The starting design is a helical minibinder of 73 residues that lies against a mostly helical patch of an aryl-sulfate sulfotransferase from Rhodobacterales. All structures and binding effects described here come from prediction, with none measured in a laboratory.

Target sequence, possibly a single domain of the protein: MRPRKRSLILNGHNTSVSLEDLFWEELKNIAKEEELSINQLVAKIDESRNFEKSGLATELREFVLKHHLKKK

Starting binder: HLSPEEKKRRRKLRRLFRGFFRYEYKKAKRNGISDAELLRRMVRFLIENGAEEIGAIEILLEVFDEEIALLNQ

Residues belong to the binder unless marked as the target's. On the first helix, Leu13, Leu16, Phe17 and Phe20 cover a hydrophobic surface that includes target Leu22, Phe23, Val64, Leu65 and Leu69. The second helix adds Phe45, Leu46 and Asn49. Salt bridges join Lys12 to target Glu26 and, from the third helix, Glu53 to target Lys71. Each step is compared with the parent sequence, the best design up to that point.

## Step 1

Q: Phe20 and Phe45 both rest against target Glu62 and Leu65, and Phe45 also meets target Lys66. Is Phe20Tyr + Phe45Asn favourable or unfavourable for binding?

A: Strongly unfavourable in the prediction, so the parent sequence stays. Tyr20 retains only target Leu65, Asn45 just grazes target Glu62, and Tyr23 and Asn49 lose contacts too. Replacing the ring at 45 with a small amide probably uncovers hydrophobic surface, though the tyrosine may share the blame.

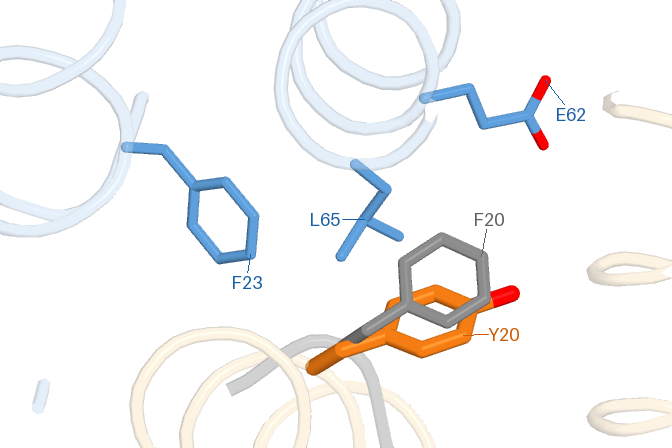
Phe20Tyr, with the old side chain gray, the new one orange, and target Phe23, Glu62 and Leu65 blue. Each close-up shows one of several predicted models, with close polar atoms joined by dashes; a bond that most other predictions lack is treated as absent in the text.

## Step 2

Q: Lys12 pairs with target Glu26 and lies against target His68, while Ala51, in a loop, brushes target Leu69. Does Lys12Met + Ala51Gly favour binding or disfavour it?

A: It is predicted to favour it, and both swaps are carried forward. Met12 keeps the same neighbours without the salt bridge, Gly51 remains a marginal contact, and Tyr23 loses its hydrogen bond to target Thr58. Packing may matter more than charge at 12, or glycine may ease the loop.

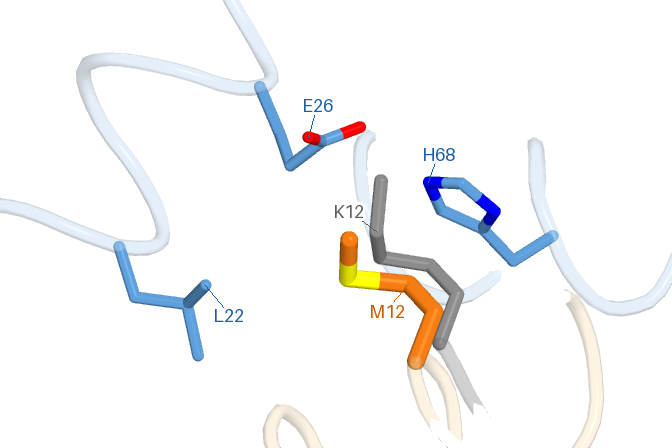
Lys12Met beside target Leu22, Glu26 and His68.

## Step 3

Q: Arg15 leans on target Leu22, and Ile54, in the third helix, on target Leu69. Would Arg15Lys + Ile54Pro disrupt binding?

A: Yes, modelled binding is badly disrupted, and neither swap is kept. The binder cannot be placed reliably, so its new contacts are unknown. Proline is the likelier cause, because it lacks the backbone amide hydrogen that helps hold a helix together.

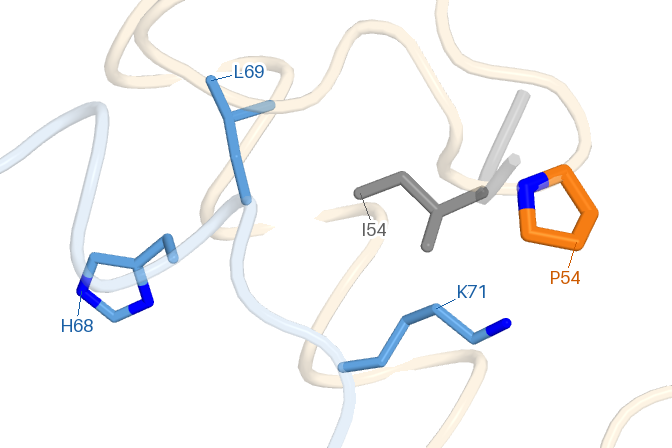
Ile54Pro, with the variant overlaid on the earlier pose, near target His68, Leu69 and Lys71.

## Step 4

Q: On the first helix, Arg9 hydrogen-bonds to the backbone of target Lys70, and Glu24 skims target Thr58. Does Arg9Val + Glu24Lys enhance binding?

A: No, it greatly reduces predicted binding and is set aside. Val9 finds no lasting partner, and Lys24 only brushes target Thr58 and Glu62. Valine's side chain cannot donate a hydrogen bond, a loss the new lysine apparently does not offset.

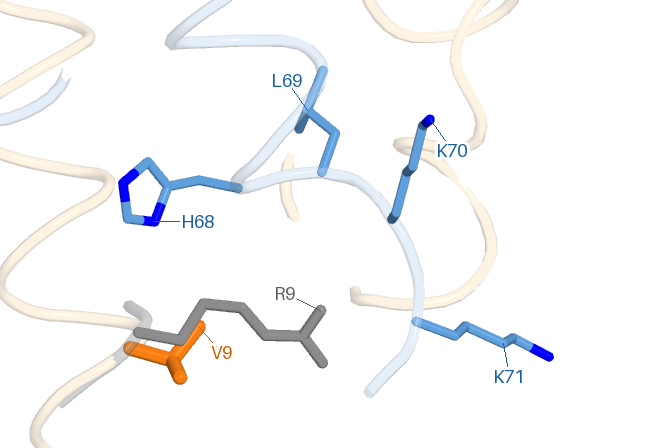
Arg9Val with target His68, Leu69, Lys70 and Lys71.

## Step 5

Q: Arg9 reaches the backbone of target Lys70, and Leu16 nestles among target Leu22, Phe23, Val64, Leu65 and His68. Does the Arg9Ala + Leu16Met variant lose affinity?

A: Yes, much of the computed affinity is lost, so the parent sequence stands. Ala9 hydrogen-bonds to target His68 through its own backbone. Met16 keeps leucine's neighbours and adds target Glu26, but the salt bridge from Glu53 to target Lys71 disappears. The cost could lie in losing arginine's reach or in methionine's greater flexibility.

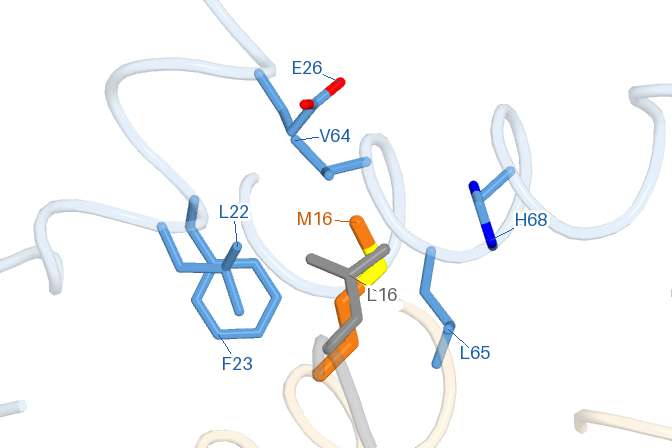
Leu16Met among target Leu22, Phe23, Val64, Leu65 and His68.

## Step 6

Q: Phe20 contacts target Arg61, Glu62 and Leu65, and Glu53 forms a salt bridge with target Lys71. Is the effect of Phe20Trp + Glu53Gln on affinity enhancing, neutral or detrimental?

A: Enhancing, as modelled, and both swaps join the parent sequence. Trp20 settles against target Leu65 alone, Gln53 hardly reaches target Lys71, and Leu16 lets go of target Leu65. These sparser contacts do not explain the gain.

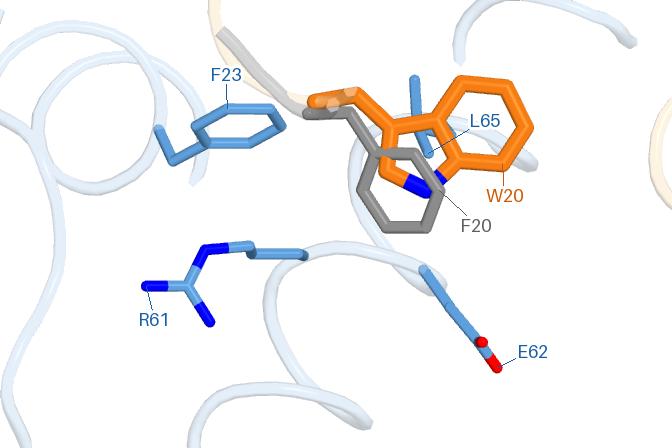
Phe20Trp facing target Phe23, Arg61, Glu62 and Leu65.

## Step 7

Q: Gly19, on the first helix, lies just within reach of target Met1, Glu20 and Phe23, and Gly51 grazes target Leu69. Is Gly19Trp + Gly51Val favourable or unfavourable?

A: Very unfavourable for predicted binding, and it is dropped. Trp19 presses on target Met1 and Phe23, while Val51 adds nothing. Met12 gains target Leu22, but Arg9 loses its hydrogen bond and Ile54 its packing. The bulky indole may shift the binder, or valine may strain the loop.

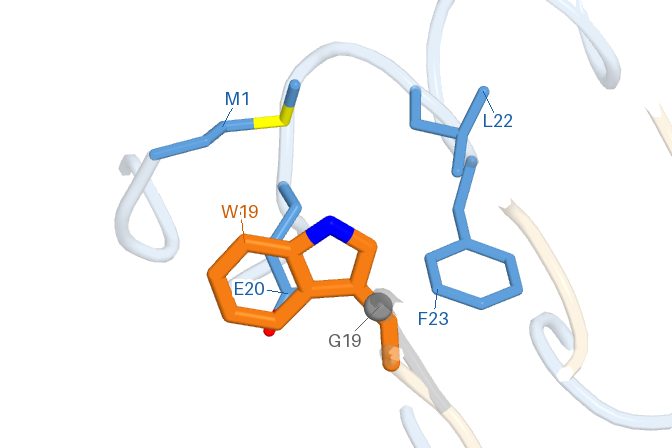
Gly19Trp next to target Met1, Glu20, Leu22 and Phe23.

## Step 8

Q: Arg9 bonds to the backbone of target Lys70, and Met12 lies along target Glu26 and His68. Does Arg9Gln + Met12Glu favour binding or disfavour it?

A: It heavily disfavours computed binding and is not kept. Only glancing contacts remain, from Gln9 to target Lys71 and Lys72 and from Glu12 to target His68 and Lys71. Repulsion between Glu12 and target Glu26 plausibly compounds the lost hydrogen bond.

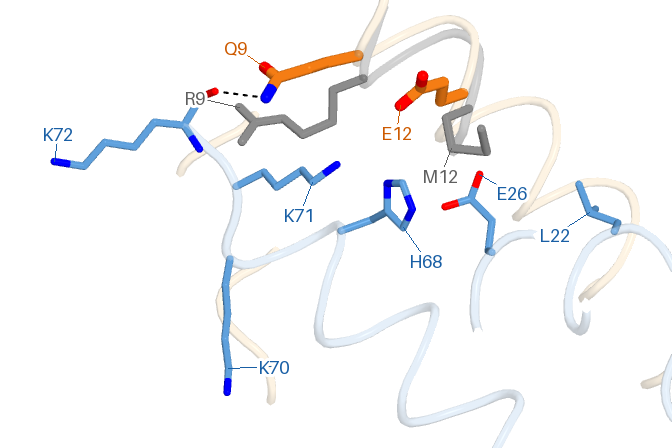
Arg9Gln + Met12Glu near target Glu26, His68, Lys70, Lys71 and Lys72.

## Step 9

Q: Phe17 sits against target Leu65, and Ile54 against target Leu69 and Lys71. Would Phe17Gln + Ile54Leu disrupt binding?

A: No, predicted binding looks undisturbed, and the parent sequence remains. Gln17 skims target Leu65, and Leu54 has no stable contact. Other residues may compensate: Met12 meets target Leu22, Leu13 meets target Leu69, and Tyr23 hydrogen-bonds to target Thr58.

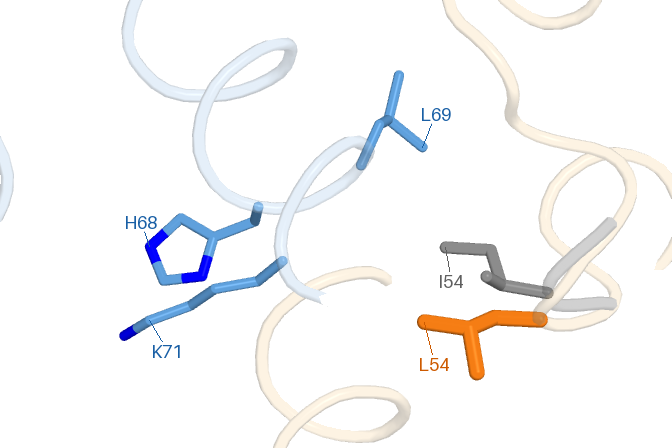
Ile54Leu with target His68, Leu69 and Lys71.

## Step 10

Q: Leu46 and Ile54 both touch target Leu69, and Ile54 also reaches target Lys71. Does Leu46Val + Ile54Leu enhance binding?

A: No, modelled binding is about the same, and neither swap is adopted. Val46 still contacts target Leu69, now joined by Phe45, while Leu54 again disengages. This suggests that the contacts at 54 are dispensable and that a smaller hydrophobic residue can serve at 46.

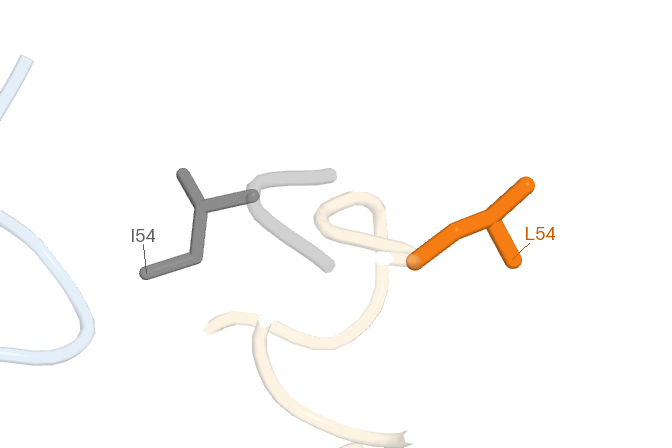
Ile54Leu, with the old binder overlaid on the new pose and no target residue near enough to draw.

## Step 11

Q: Arg15 rests on target Leu22, and Lys27, farther along the first helix, brushes target Thr58. Does the Arg15Lys + Lys27Ser variant lose affinity?

A: No, expected affinity is roughly preserved, and the parent sequence is unchanged. Lys15 lightly touches target Met1 and Leu22, and Ser27 has no consistent partner. Tolerance of lysine here strengthens the case against proline in step 3.

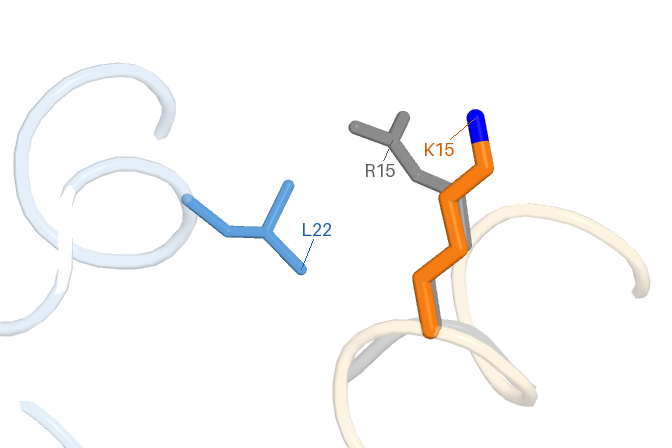
Arg15Lys beside target Leu22.

## Step 12

Q: Trp20 covers target Leu65, and Phe45 spans target Glu62, Leu65 and Lys66. Is Trp20His + Phe45Gln enhancing, neutral or detrimental?

A: Severely detrimental to predicted affinity, so it is discarded. No dependable bound arrangement emerges. As in step 1, both positions become more polar, which suggests that target Leu65 needs hydrophobic cover, although neither step separates the two swaps.

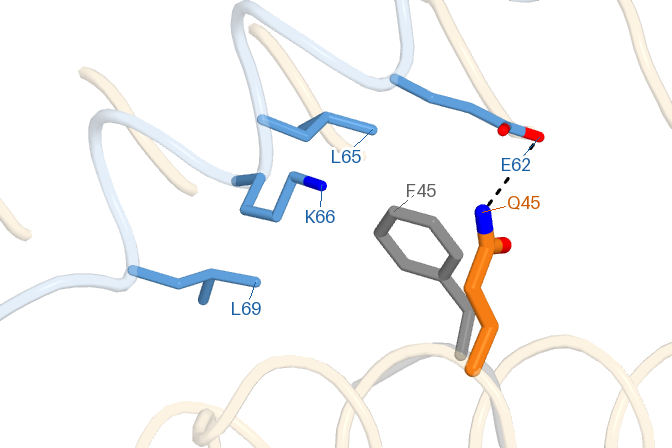
Phe45Gln with target Glu62, Leu65, Lys66 and Leu69.

## Step 13

Q: Arg9 holds the backbone of target Lys70, and Leu16 fits among target Leu22, Phe23, Val64 and His68. Is Arg9Leu + Leu16Lys favourable or unfavourable?

A: Highly unfavourable for computed binding, and the parent sequence stays. The complex is too uncertain to read contacts from. Lysine would probably bury a charge among hydrophobic groups, while leucine removes the side-chain hydrogen bond at 9.

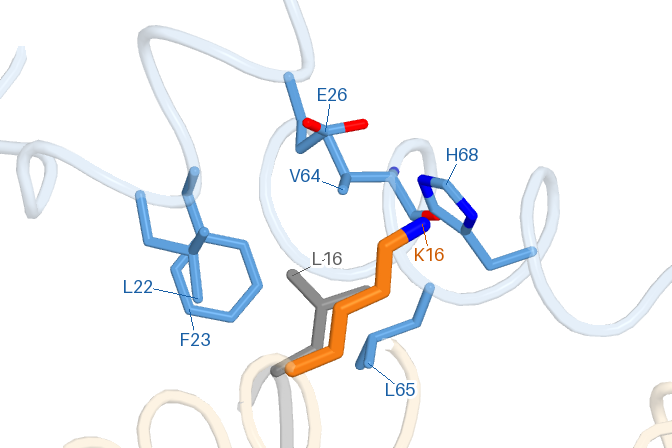
Leu16Lys, with the variant superimposed on the earlier pose, among target Leu22, Phe23, Val64 and His68.

## Step 14

Q: Arg15 lies on target Leu22, and Phe17 on target Leu65. Does Arg15Val + Phe17Ser favour binding or disfavour it?

A: It sharply disfavours binding in the prediction and is left behind. The binder finds no convincing placement. Lysine at 15 and glutamine at 17 are tolerated in earlier steps, so valine and serine may be too short, or too poor at supporting a helix.

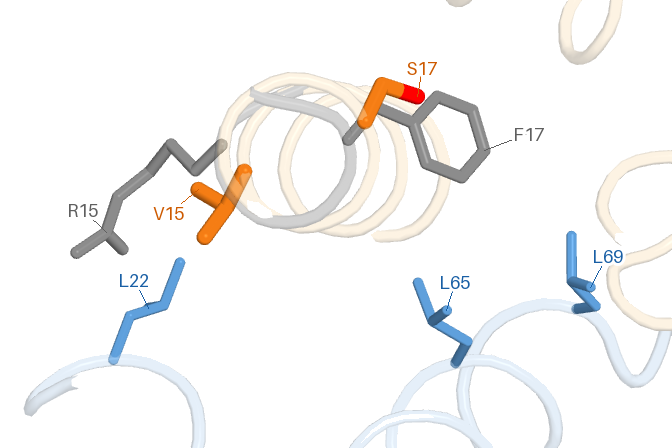
Arg15Val + Phe17Ser, with the variant overlaid on the earlier pose, near target Leu22, Leu65 and Leu69.

## Step 15

Q: Gly19 scarcely meets target Met1, Glu20 and Phe23, while Asn49 rests against target Lys66. Would Gly19Val + Asn49His disrupt binding?

A: No, it enhances predicted binding, and both swaps are carried forward. Val19 fits against target Met1, Glu20, Leu22 and Phe23, and His49 keeps target Lys66. Trp20 also gains target Phe23, and Leu13 gains target Leu69. Valine seems to fill a gap for which tryptophan may be too large, though histidine could contribute as well.

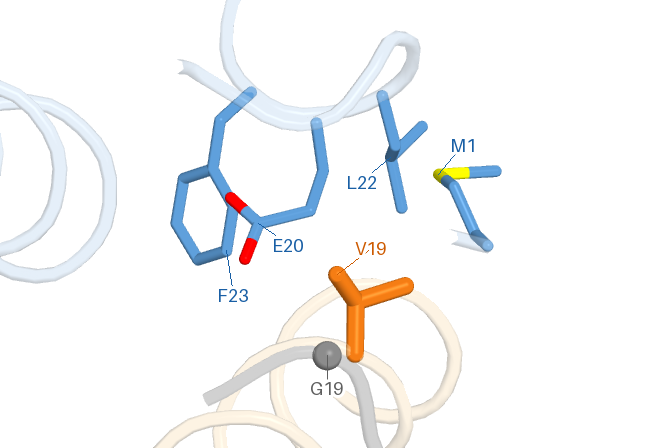
Gly19Val next to target Met1, Glu20, Leu22 and Phe23.

## Step 16

Q: Arg9 now bonds to the backbone of target His68 and Leu69, and Tyr23 contacts target Pro3 and Arg61. Does Arg9Asn + Tyr23Glu enhance binding?

A: No, computed binding is essentially unaltered, so the parent sequence stands. Asn9 hydrogen-bonds to target His68, including its backbone, and may thereby stand in for arginine. Glu23 keeps target Arg61, whose positive charge could offset repulsion from nearby target Glu20.

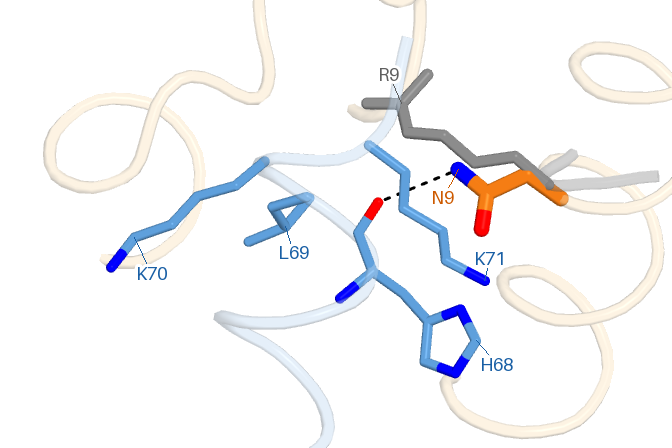
Arg9Asn with target His68, Leu69, Lys70 and Lys71.

## Step 17

Q: Arg9 engages the backbone of target His68 and Leu69, and Arg22, on the same helix, grazes target Met1. Does the Arg9Lys + Arg22Phe variant lose affinity?

A: No, modelled affinity holds about level, and neither swap is adopted. Lys9 bonds to the backbone of target His68, while Phe22 makes no lasting contact. Val19 and Leu13 lose some packing, perhaps balanced by a new hydrogen bond from Tyr23 to target Glu20.

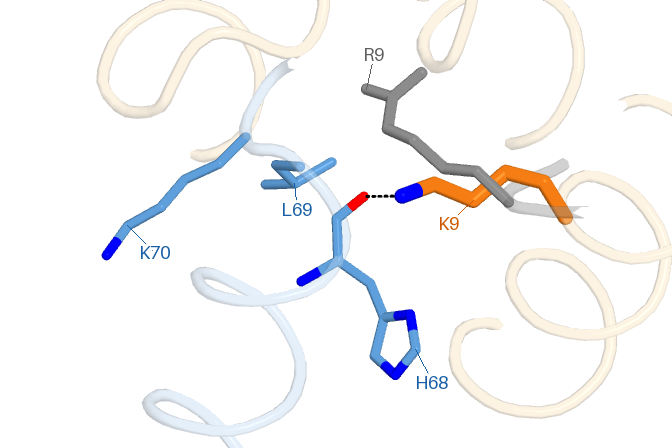
Arg9Lys beside target His68, Leu69 and Lys70.

## Step 18

Q: Phe17 contacts target Leu65, while Glu52, in a loop, has no regular target partner. Is Phe17Leu + Glu52Leu enhancing, neutral or detrimental?

A: Detrimental to predicted affinity, and it is not kept. Leu17 still meets target Leu65, Leu52 stays unengaged, and Val19 loses target Leu22. The contacts explain little. Since glutamine is tolerated at 17, the cost may come from replacing a charged loop residue with a hydrophobic one.

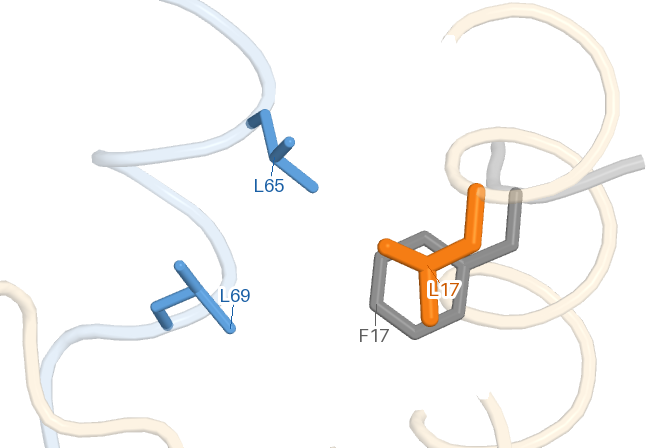
Phe17Leu facing target Leu65 and Leu69.

## The best design and what the target wants

The step 15 variant ranks highest, far above the start in predicted binding. It carries Lys12Met + Gly19Val + Phe20Trp + Asn49His + Ala51Gly + Glu53Gln.

Final binder: HLSPEEKKRRRMLRRLFRVWFRYEYKKAKRNGISDAELLRRMVRFLIEHGGEQIGAIEILLEVFDEEIALLNQ

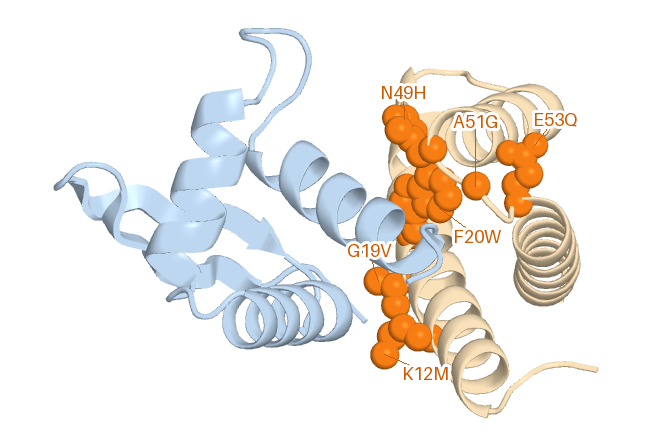
The whole final complex, with the target pale blue, the binder pale orange and the side chains that differ from the start as orange spheres.

The predictions favour a continuous hydrophobic face over target Leu22, Phe23, Val64, Leu65 and Leu69. Its centre is aliphatic Leu16, compact Val19 and the large aromatic rings of Trp20 and Phe45, supported by Leu13 and by leucine or valine at 46. Around this core, they favour uncharged Met12 beside target Glu26, a long side chain at 15, and a hydrogen-bond donor at 9 that reaches the target backbone, as arginine, lysine and asparagine do here. Neither starting salt bridge appears necessary, and glutamine at 17 and leucine at 54 are tolerated.

The predictions argue against a charge at 16, an acid at 12, polar residues at 45, nonpolar residues at 9, great bulk at 19, shortening both 15 and 17, and proline at 54. Because every step pairs two swaps, each of these single-position preferences is an inference.